The target is pentatricopeptide repeat-containing protein At1g02370, mitochondrial-like isoform X1, from Camelina sativa.

Target sequence: MGETLDFIIREKEKKGVSITQSQADLVSAAEQLDKEGKHEYALEIFQWMDKKKMSFSPSQLAVFLNIIAKTRGLDAAEAYFKKIDPNIDRMDTRSKNWPAYVTLLLLKRESKKNLAKASCWSPSQ

Starting nanobody, numbered sequentially along the chain: QVQLQESGGGLVQAGDSLRLSCAASGRTSSLSAMGWFRQAPGKEREFVAGIRLSDGSTHYADFVKGRFTISRDNVKNTVYLQMNSLKPEDTAVYYCAASILNPDIDDEEDYDYWGQGTQVTVSS

Computed backbone of the complex, before any changes:
């Protein structure tokens, strides 16, 4: 996939497409793949963008964290976020990556909710 | 997050064997792969061997030629590099590395955590 993405981005640059628009197009493609249940392909697109040192907006980072959680689990999403923003302990509503942090918190809450629900019904097996 | 500690380096003679260890601690359940890289004086760092933690599959640089084996202890979050038939050109600092997401296994830019390195010196 990476060689194909390298080619596509080079062709967009030749046509004068901005790096910001190219990045938005790739995020949209990843979101569409994710909707189709192709979560690993969506992850590959984001990983390629990360490898190319593309800077993610807070909303794009939130999308990426969701995809990481679906593919590699919540622990991987938390580890990745902490790598990107080491000051997670001082996170507040004015922090650049606050929307992504909220996404992570919601994923954690949903995970606990599903575990509690399963425990409640487990003994009937 | 994750800390990596290499051990097992030292001075050996050509033809000797050596086993390097890399102990991972911290948020180790977040890791997808671990690998070994090396850097000789005056050279760029290069891939030696890698292992995917999901299925245990292993990958080696061409220069290894079956002399080195990467393995892991499933219980201890430790990865090993068994180096046999060592040559003077194997002299380098060996680094353990780990990745959160699915890396291109031989691309150092895809690894997120790095150890401090352990020196391996092979005399003729």
């Amino acid at each position: 996939m990476g060689e194909t993405l390298d080619f596509i981005i080079r062709e967009k640059e030749k046509k004068g497409v901005s790096i910001t628009q190219s990045q938005a197009d790739l995020v949209s493609a990843a979101e569409q793949l994710d909707k189709e249940g192709k979560h690993e392909y969506a992850l590959e697109i984001f990983q390629w963008m990360d490898k190319k040192k593309m800077s993610f907006s807070p909303s794009q980072l939130a999308v990426f964290l969701n995809i990481i959680a679906k593919t590699r689990g919540l622990d991987a999403a938390e580890a990745y976020f902490k790598k990107i923003d080491p000051n997670i302990d001082r996170m507040d509503t004015r922090s650049k990556n606050w929307p992504a942090y909220v996404t992570l918190l919601l994923l954690k809450r949903e995970s606990k909710k599903n575990l509690a629900k399963a425990s409640c019904w487990s003994p009937s097996q | 997050q994750v800390q990596l500690q290499e051990s097992g380096g030292g001075l050996v003679q050509a033809g000797d064997s050596l086993r390097l260890s890399c102990a991972a601690s911290g948020r180790t359940s977040s890791l997808s792969a671990m690998g070994w890289f090396r850097q000789a004086p005056g050279k760029e760092r290069e891939f030696v061997a890698g292992i995917r933690l999901s299925d245990g599959s292993t990958h080696y640089a061409d220069f290894v030629k079956g002399r080195f084996t990467i393995s892991r202890d499933n219980v201890k979050n430790t990865v090993y590099l068994q180096m046999n038939s060592l040559k003077p050109e194997d002299t380098a600092v060996y680094y353990c590395a780990a990745s959160i997401l699915n890396p291109d296994i031989d691309d150092e830019e895809d690894y997120d955590y790095w150890g401090q390195g352990t020196q391996v010196t092979v005399s003729s």

All structures here are predicted, and the binding outcomes are computed from them rather than measured.

The binder's Asn102, in CDR3, hydrogen-bonds to the target's Arg72 and, through a backbone bond, to Gln47. True or false: is the Asn102Val variant predicted to bind less tightly than the starting design?

Result: True, much less tightly. No reliable bound arrangement emerges. Valine's side chain cannot hydrogen-bond, and its branching may strain the loop. The starting nanobody remains the working design.

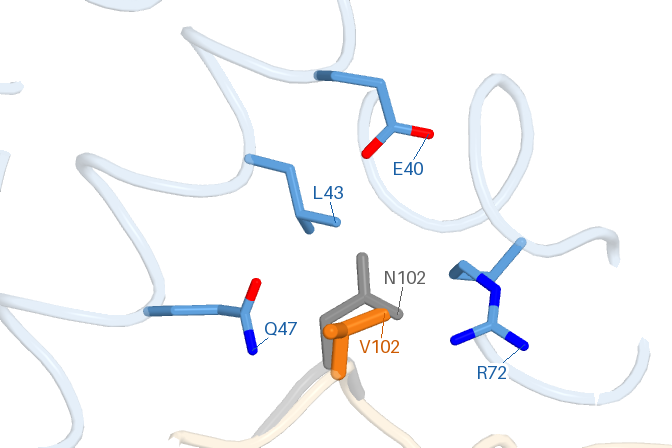
Asn102Val overlaid on the earlier pose, with the old side chain gray, the new one orange and target residues, including Gln47 and Arg72, blue. Dashes in these pictures mark polar contacts in a single prediction; the text goes by what most predictions agree on, which may be fewer bonds.

Could Asn102Tyr, replacing the same link to the target's Gln47 and Arg72, boost predicted binding?

Result: No, it likely reduces binding sharply, and the placement is again uncertain. Tyrosine can hydrogen-bond but is far larger, so the two variants suggest a site suited to a compact polar residue.

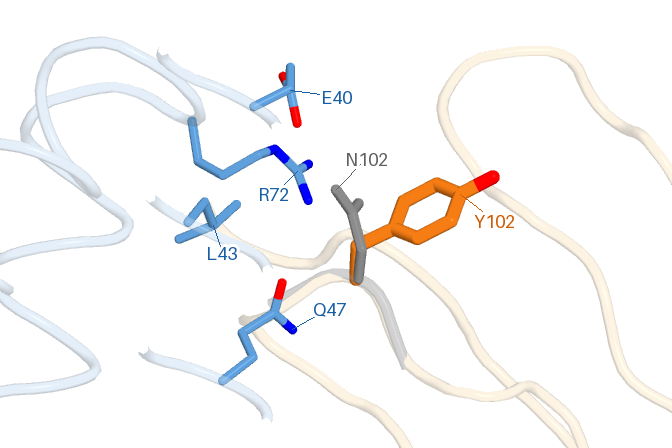
Asn102Tyr overlaid on the earlier pose, near the target's Glu40, Leu43, Gln47 and Arg72.

The binder's Leu31, in CDR1, has no lasting contact with the target. Does Leu31Pro affect predicted binding?

Result: It seems to: binding weakens greatly, with no dependable docking. Contacts do not explain this, though proline could distort the loop that presents neighboring binder residues.

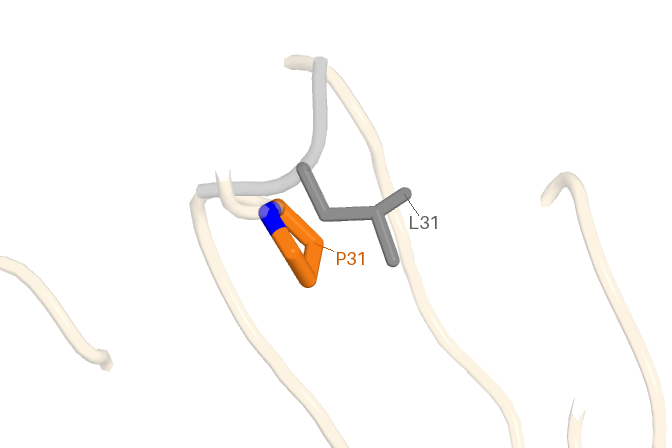
Leu31Pro, with no target residue near enough to show.

The binder's Ser29, in CDR1, hydrogen-bonds to the target's Asp75. If Ser29Ala were the only difference from the working design, would predicted binding remain the same?

Result: No, it would decrease, and the modelled complex becomes uncertain. Alanine lacks serine's hydroxyl, which probably matters as a partner for the Asp75 carboxylate.

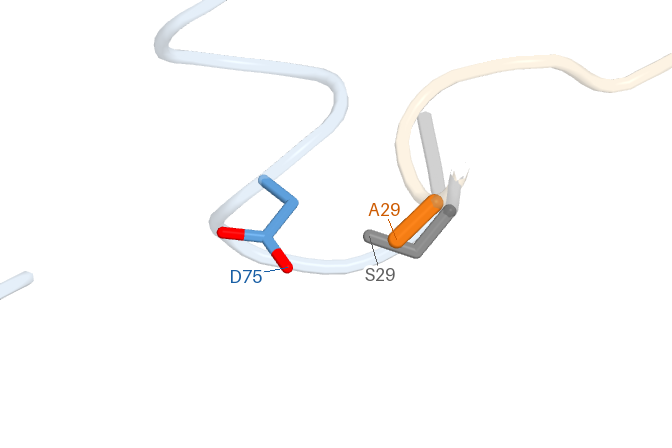
Ser29Ala beside the target's Asp75.

The binder's Pro103, in CDR3, does not consistently touch the target. Which direction does predicted affinity move with Pro103Phe?

Result: Upward. Phe103 lies against the target's Gln47, Trp48 and Lys51, and the binder's Ser29 now also packs against Asp75. The binder's Leu101 and Asn102 lose their contacts with Gln47, but covering a previously unused surface apparently outweighs that. This variant becomes the working design.

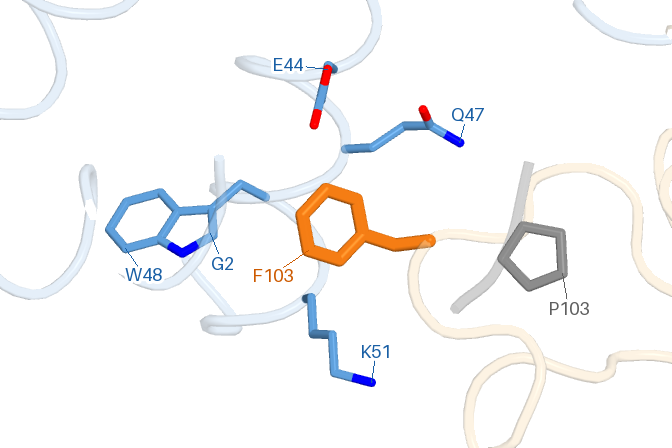
Pro103Phe among the target's Glu44, Gln47, Trp48 and Lys51.

The binder's Asp112, in CDR3, rests against the target's Lys83 and forms a salt bridge with it. What is the verdict on Asp112Trp: tighter, looser or the same predicted binding?

Result: Much looser, with no trustworthy pose. Tryptophan removes the negative charge and adds bulk, and either change could be responsible.

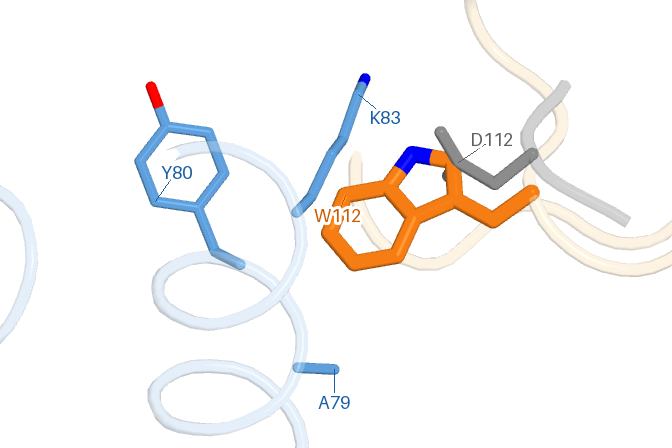
Asp112Trp near the target's Ala79, Tyr80 and Lys83.

The binder's Ser54, in CDR2, only grazes the target's Arg72. True or false: is the Ser54Trp variant predicted to bind less tightly than the working design?

Result: False; it binds more tightly in the model. Trp54 packs against Arg72, the binder shifts position, and its Asn102 regains the backbone hydrogen bond to Gln47. A broad aromatic ring suits arginine's flat, charged end, though the shift may also contribute. Ser54Trp joins Pro103Phe in the working design.

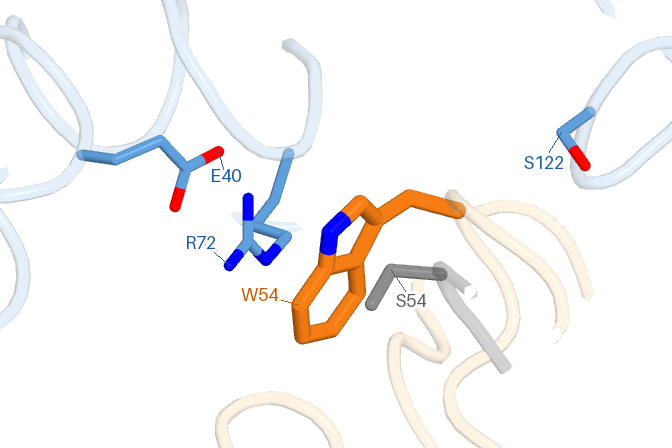
Ser54Trp with the target's Glu40, Arg72 and Ser122.

In the working design, the binder's Asp110, in CDR3, forms a salt bridge with the target's Lys51. Could Asp110Trp boost predicted binding?

Result: No, it likely reduces binding severely, and the binder has no convincing placement. As at position 112, exchanging a lysine's small acidic partner for a large ring seems a poor trade.

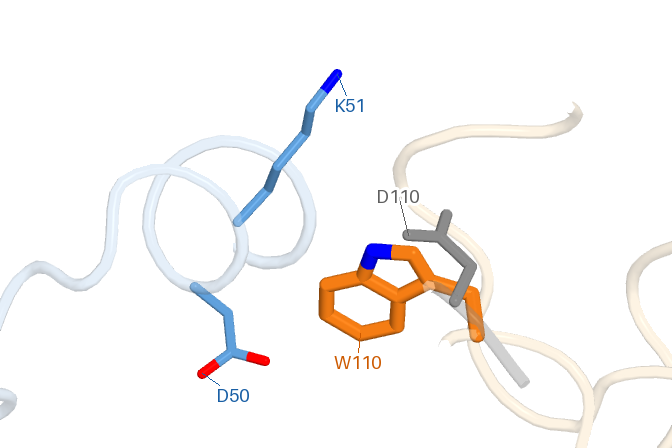
Asp110Trp beside the target's Asp50 and Lys51.

The binder's Ile100, in CDR3, nestles against the target's Ala76, Ala79 and Tyr80. Does Ile100Leu affect predicted binding?

Result: It seems to: binding weakens dramatically, and the docking becomes unreliable. Leucine is the same size and similarly hydrophobic but branches farther from the backbone, so shape probably matters on this helical surface.

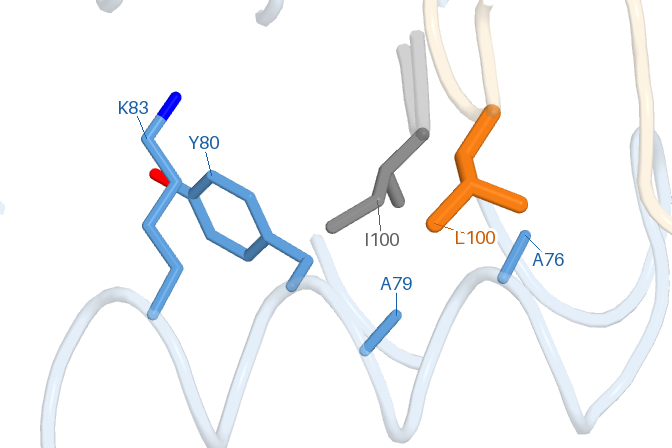
Ile100Leu with the target's Ala76, Ala79, Tyr80 and Lys83.

The binder's Phe103 now touches the target's Glu44, Gln47, Trp48 and Lys51. If Phe103Tyr were the only difference from the working design, would predicted binding remain the same?

Result: No, it would increase. Tyr103 keeps the packing on Gln47, Trp48 and Lys51 but not Glu44. No new hydrogen bond accounts for the gain, though a hydroxyl may suit these partly polar surroundings. The working design now carries Trp54 and Tyr103.

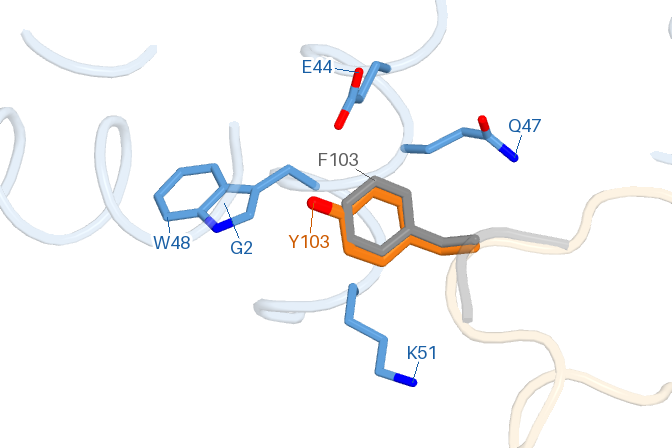
Phe103Tyr among the target's Glu44, Gln47, Trp48 and Lys51.

The binder's Asp107, in CDR3, also forms a salt bridge with the target's Lys51. Which direction does predicted affinity move with Asp107Ser?

Result: Nowhere; it stays about level. Ser107 hydrogen-bonds to Lys51, while the binder's Thr28, Met34 and Leu53 pick up contacts with the target's Trp121. A neutral polar group may suffice because the binder's Asp104 and Asp110 remain to balance the lysine, although the added contacts could mask a loss. The working design keeps Asp107.

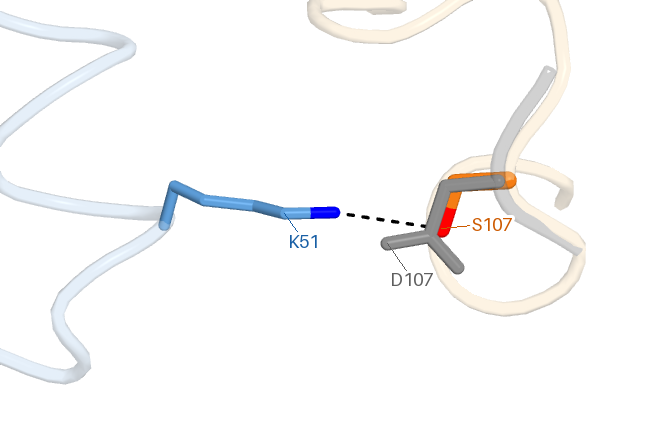
Asp107Ser beside the target's Lys51.

The binder's Tyr103 sits against the target's Gln47, Trp48 and Lys51. What is the verdict on Tyr103Leu: tighter, looser or the same predicted binding?

Result: About the same. Leu103 touches Glu44, Gln47 and Trp48, giving up Lys51. The binder's contacts with Trp121 appear here too, while its Asp112 stops packing against Lys83. An aromatic ring seems optional at 103, but tyrosine stays in the working design.

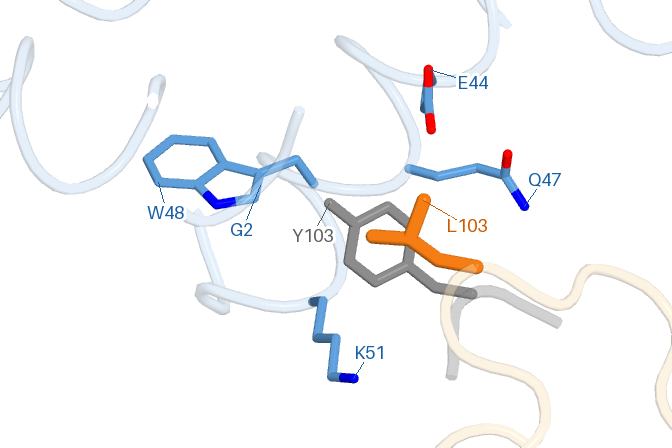
Tyr103Leu among the target's Glu44, Gln47, Trp48 and Lys51.

The binder's Ser32, in CDR1, lies against the target's Arg72. True or false: is the Ser32Pro variant predicted to bind less tightly than the working design?

Result: True, far less tightly. Pro32 still touches Arg72, and the binder's Tyr103 gains a hydrogen bond to the backbone of the target's Gly2, but the binder's Arg27 no longer packs against Glu78. These small changes hardly explain so large a drop; proline may again be disturbing CDR1.

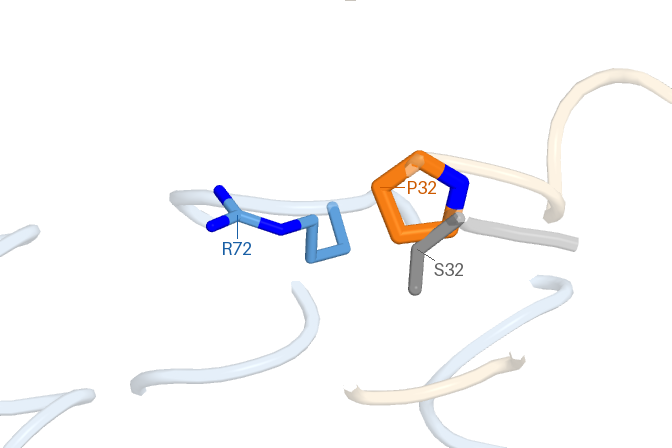
Ser32Pro beside the target's Arg72.

Could Tyr103Arg, replacing the binder's ring against the target's Gln47, Trp48 and Lys51, boost predicted binding?

Result: No, binding likely stays level. Arg103 packs against the same residues, despite bringing a positive charge close to Lys51. The binder also gains contacts with the target's Cys120 and Trp121. Arginine's long side chain plausibly supplies packing much as leucine and the rings do. Tyr103 is retained.

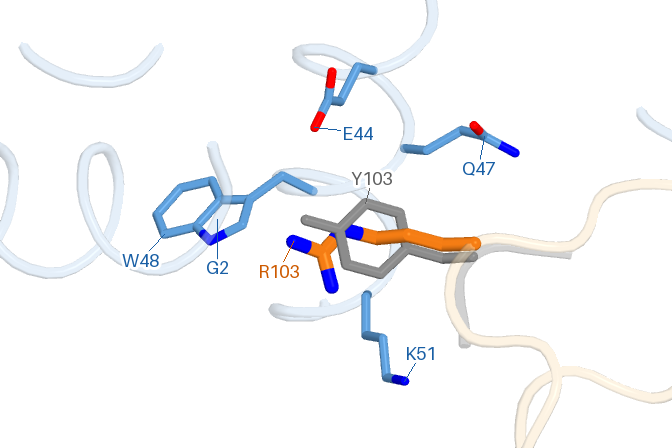
Tyr103Arg among the target's Glu44, Gln47, Trp48 and Lys51.

The binder's Leu101, in CDR3, fits against the target's Phe64, Ile68 and Tyr80. Does Leu101Val affect predicted binding?

Result: It seems to: binding weakens greatly. Val101 touches Gln47 and Tyr80 but loses Phe64 and Ile68. The binder's Asn102 loses its backbone hydrogen bond to Gln47, while Tyr103 gains one to the backbone of Gly2. Valine is probably too short to fill this hydrophobic patch.

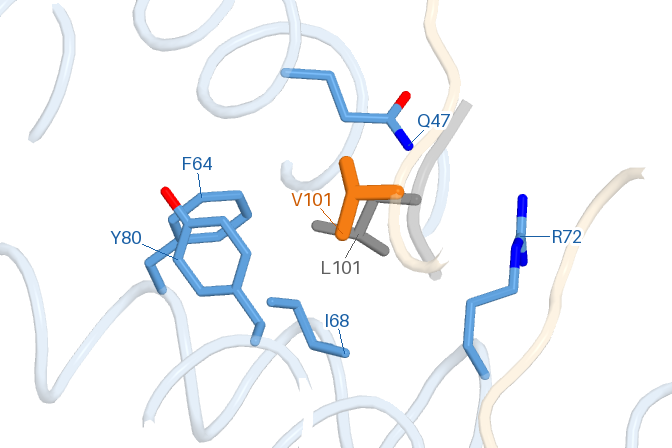
Leu101Val with the target's Gln47, Phe64, Ile68, Arg72 and Tyr80.

The best design overall carries Ser54Trp/Pro103Tyr, the latter reached by way of phenylalanine. It is predicted to bind far better than the starting nanobody, with a confidently modelled interface.

Final sequence: QVQLQESGGGLVQAGDSLRLSCAASGRTSSLSAMGWFRQAPGKEREFVAGIRLWDGSTHYADFVKGRFTISRDNVKNTVYLQMNSLKPEDTAVYYCAASILNYDIDDEEDYDYWGQGTQVTVSS

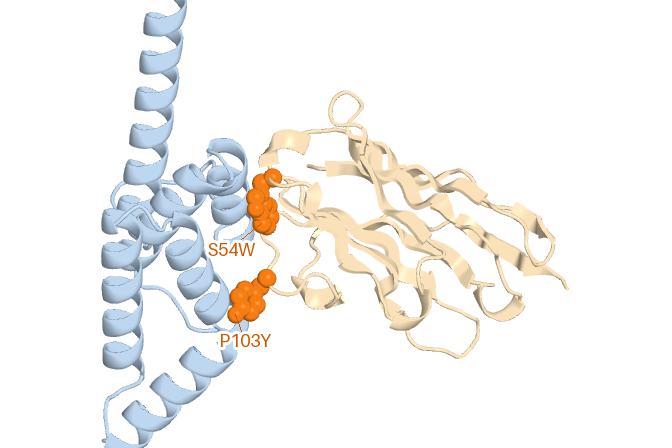
The whole final complex, with the target pale blue, the binder pale orange and the changed side chains, Trp54 and Tyr103, as orange spheres.

What does this target want from a binder? The predictions favor a closely fitted hydrophobic center in CDR3: Ile100 against the target's Ala76, Ala79 and Tyr80, and Leu101 reaching Phe64, Ile68 and Tyr80. Beside them, they favor compact, polar Asn102 and a substantial side chain at 103 covering the target's Gln47 and Trp48, where tyrosine, leucine and arginine fare similarly. In CDR2, they favor tryptophan at 54 against the target's Arg72.

Around that center, the predictions favor complementary charges and hydrogen bonds. The binder's Asp104, Asp107 and Asp110 meet the target's Lys51, with serine tolerated at 107, and Asp112 meets Lys83. In CDR1, Arg27 pairs with the target's Asp75 and Glu78, and Ser29 offers Asp75 a hydroxyl. The changes to avoid, by these predictions, are proline at 31 or 32, alanine at 29, valine or tyrosine at 102, tryptophan at 110 or 112, and even the conservative-looking Ile100Leu and Leu101Val.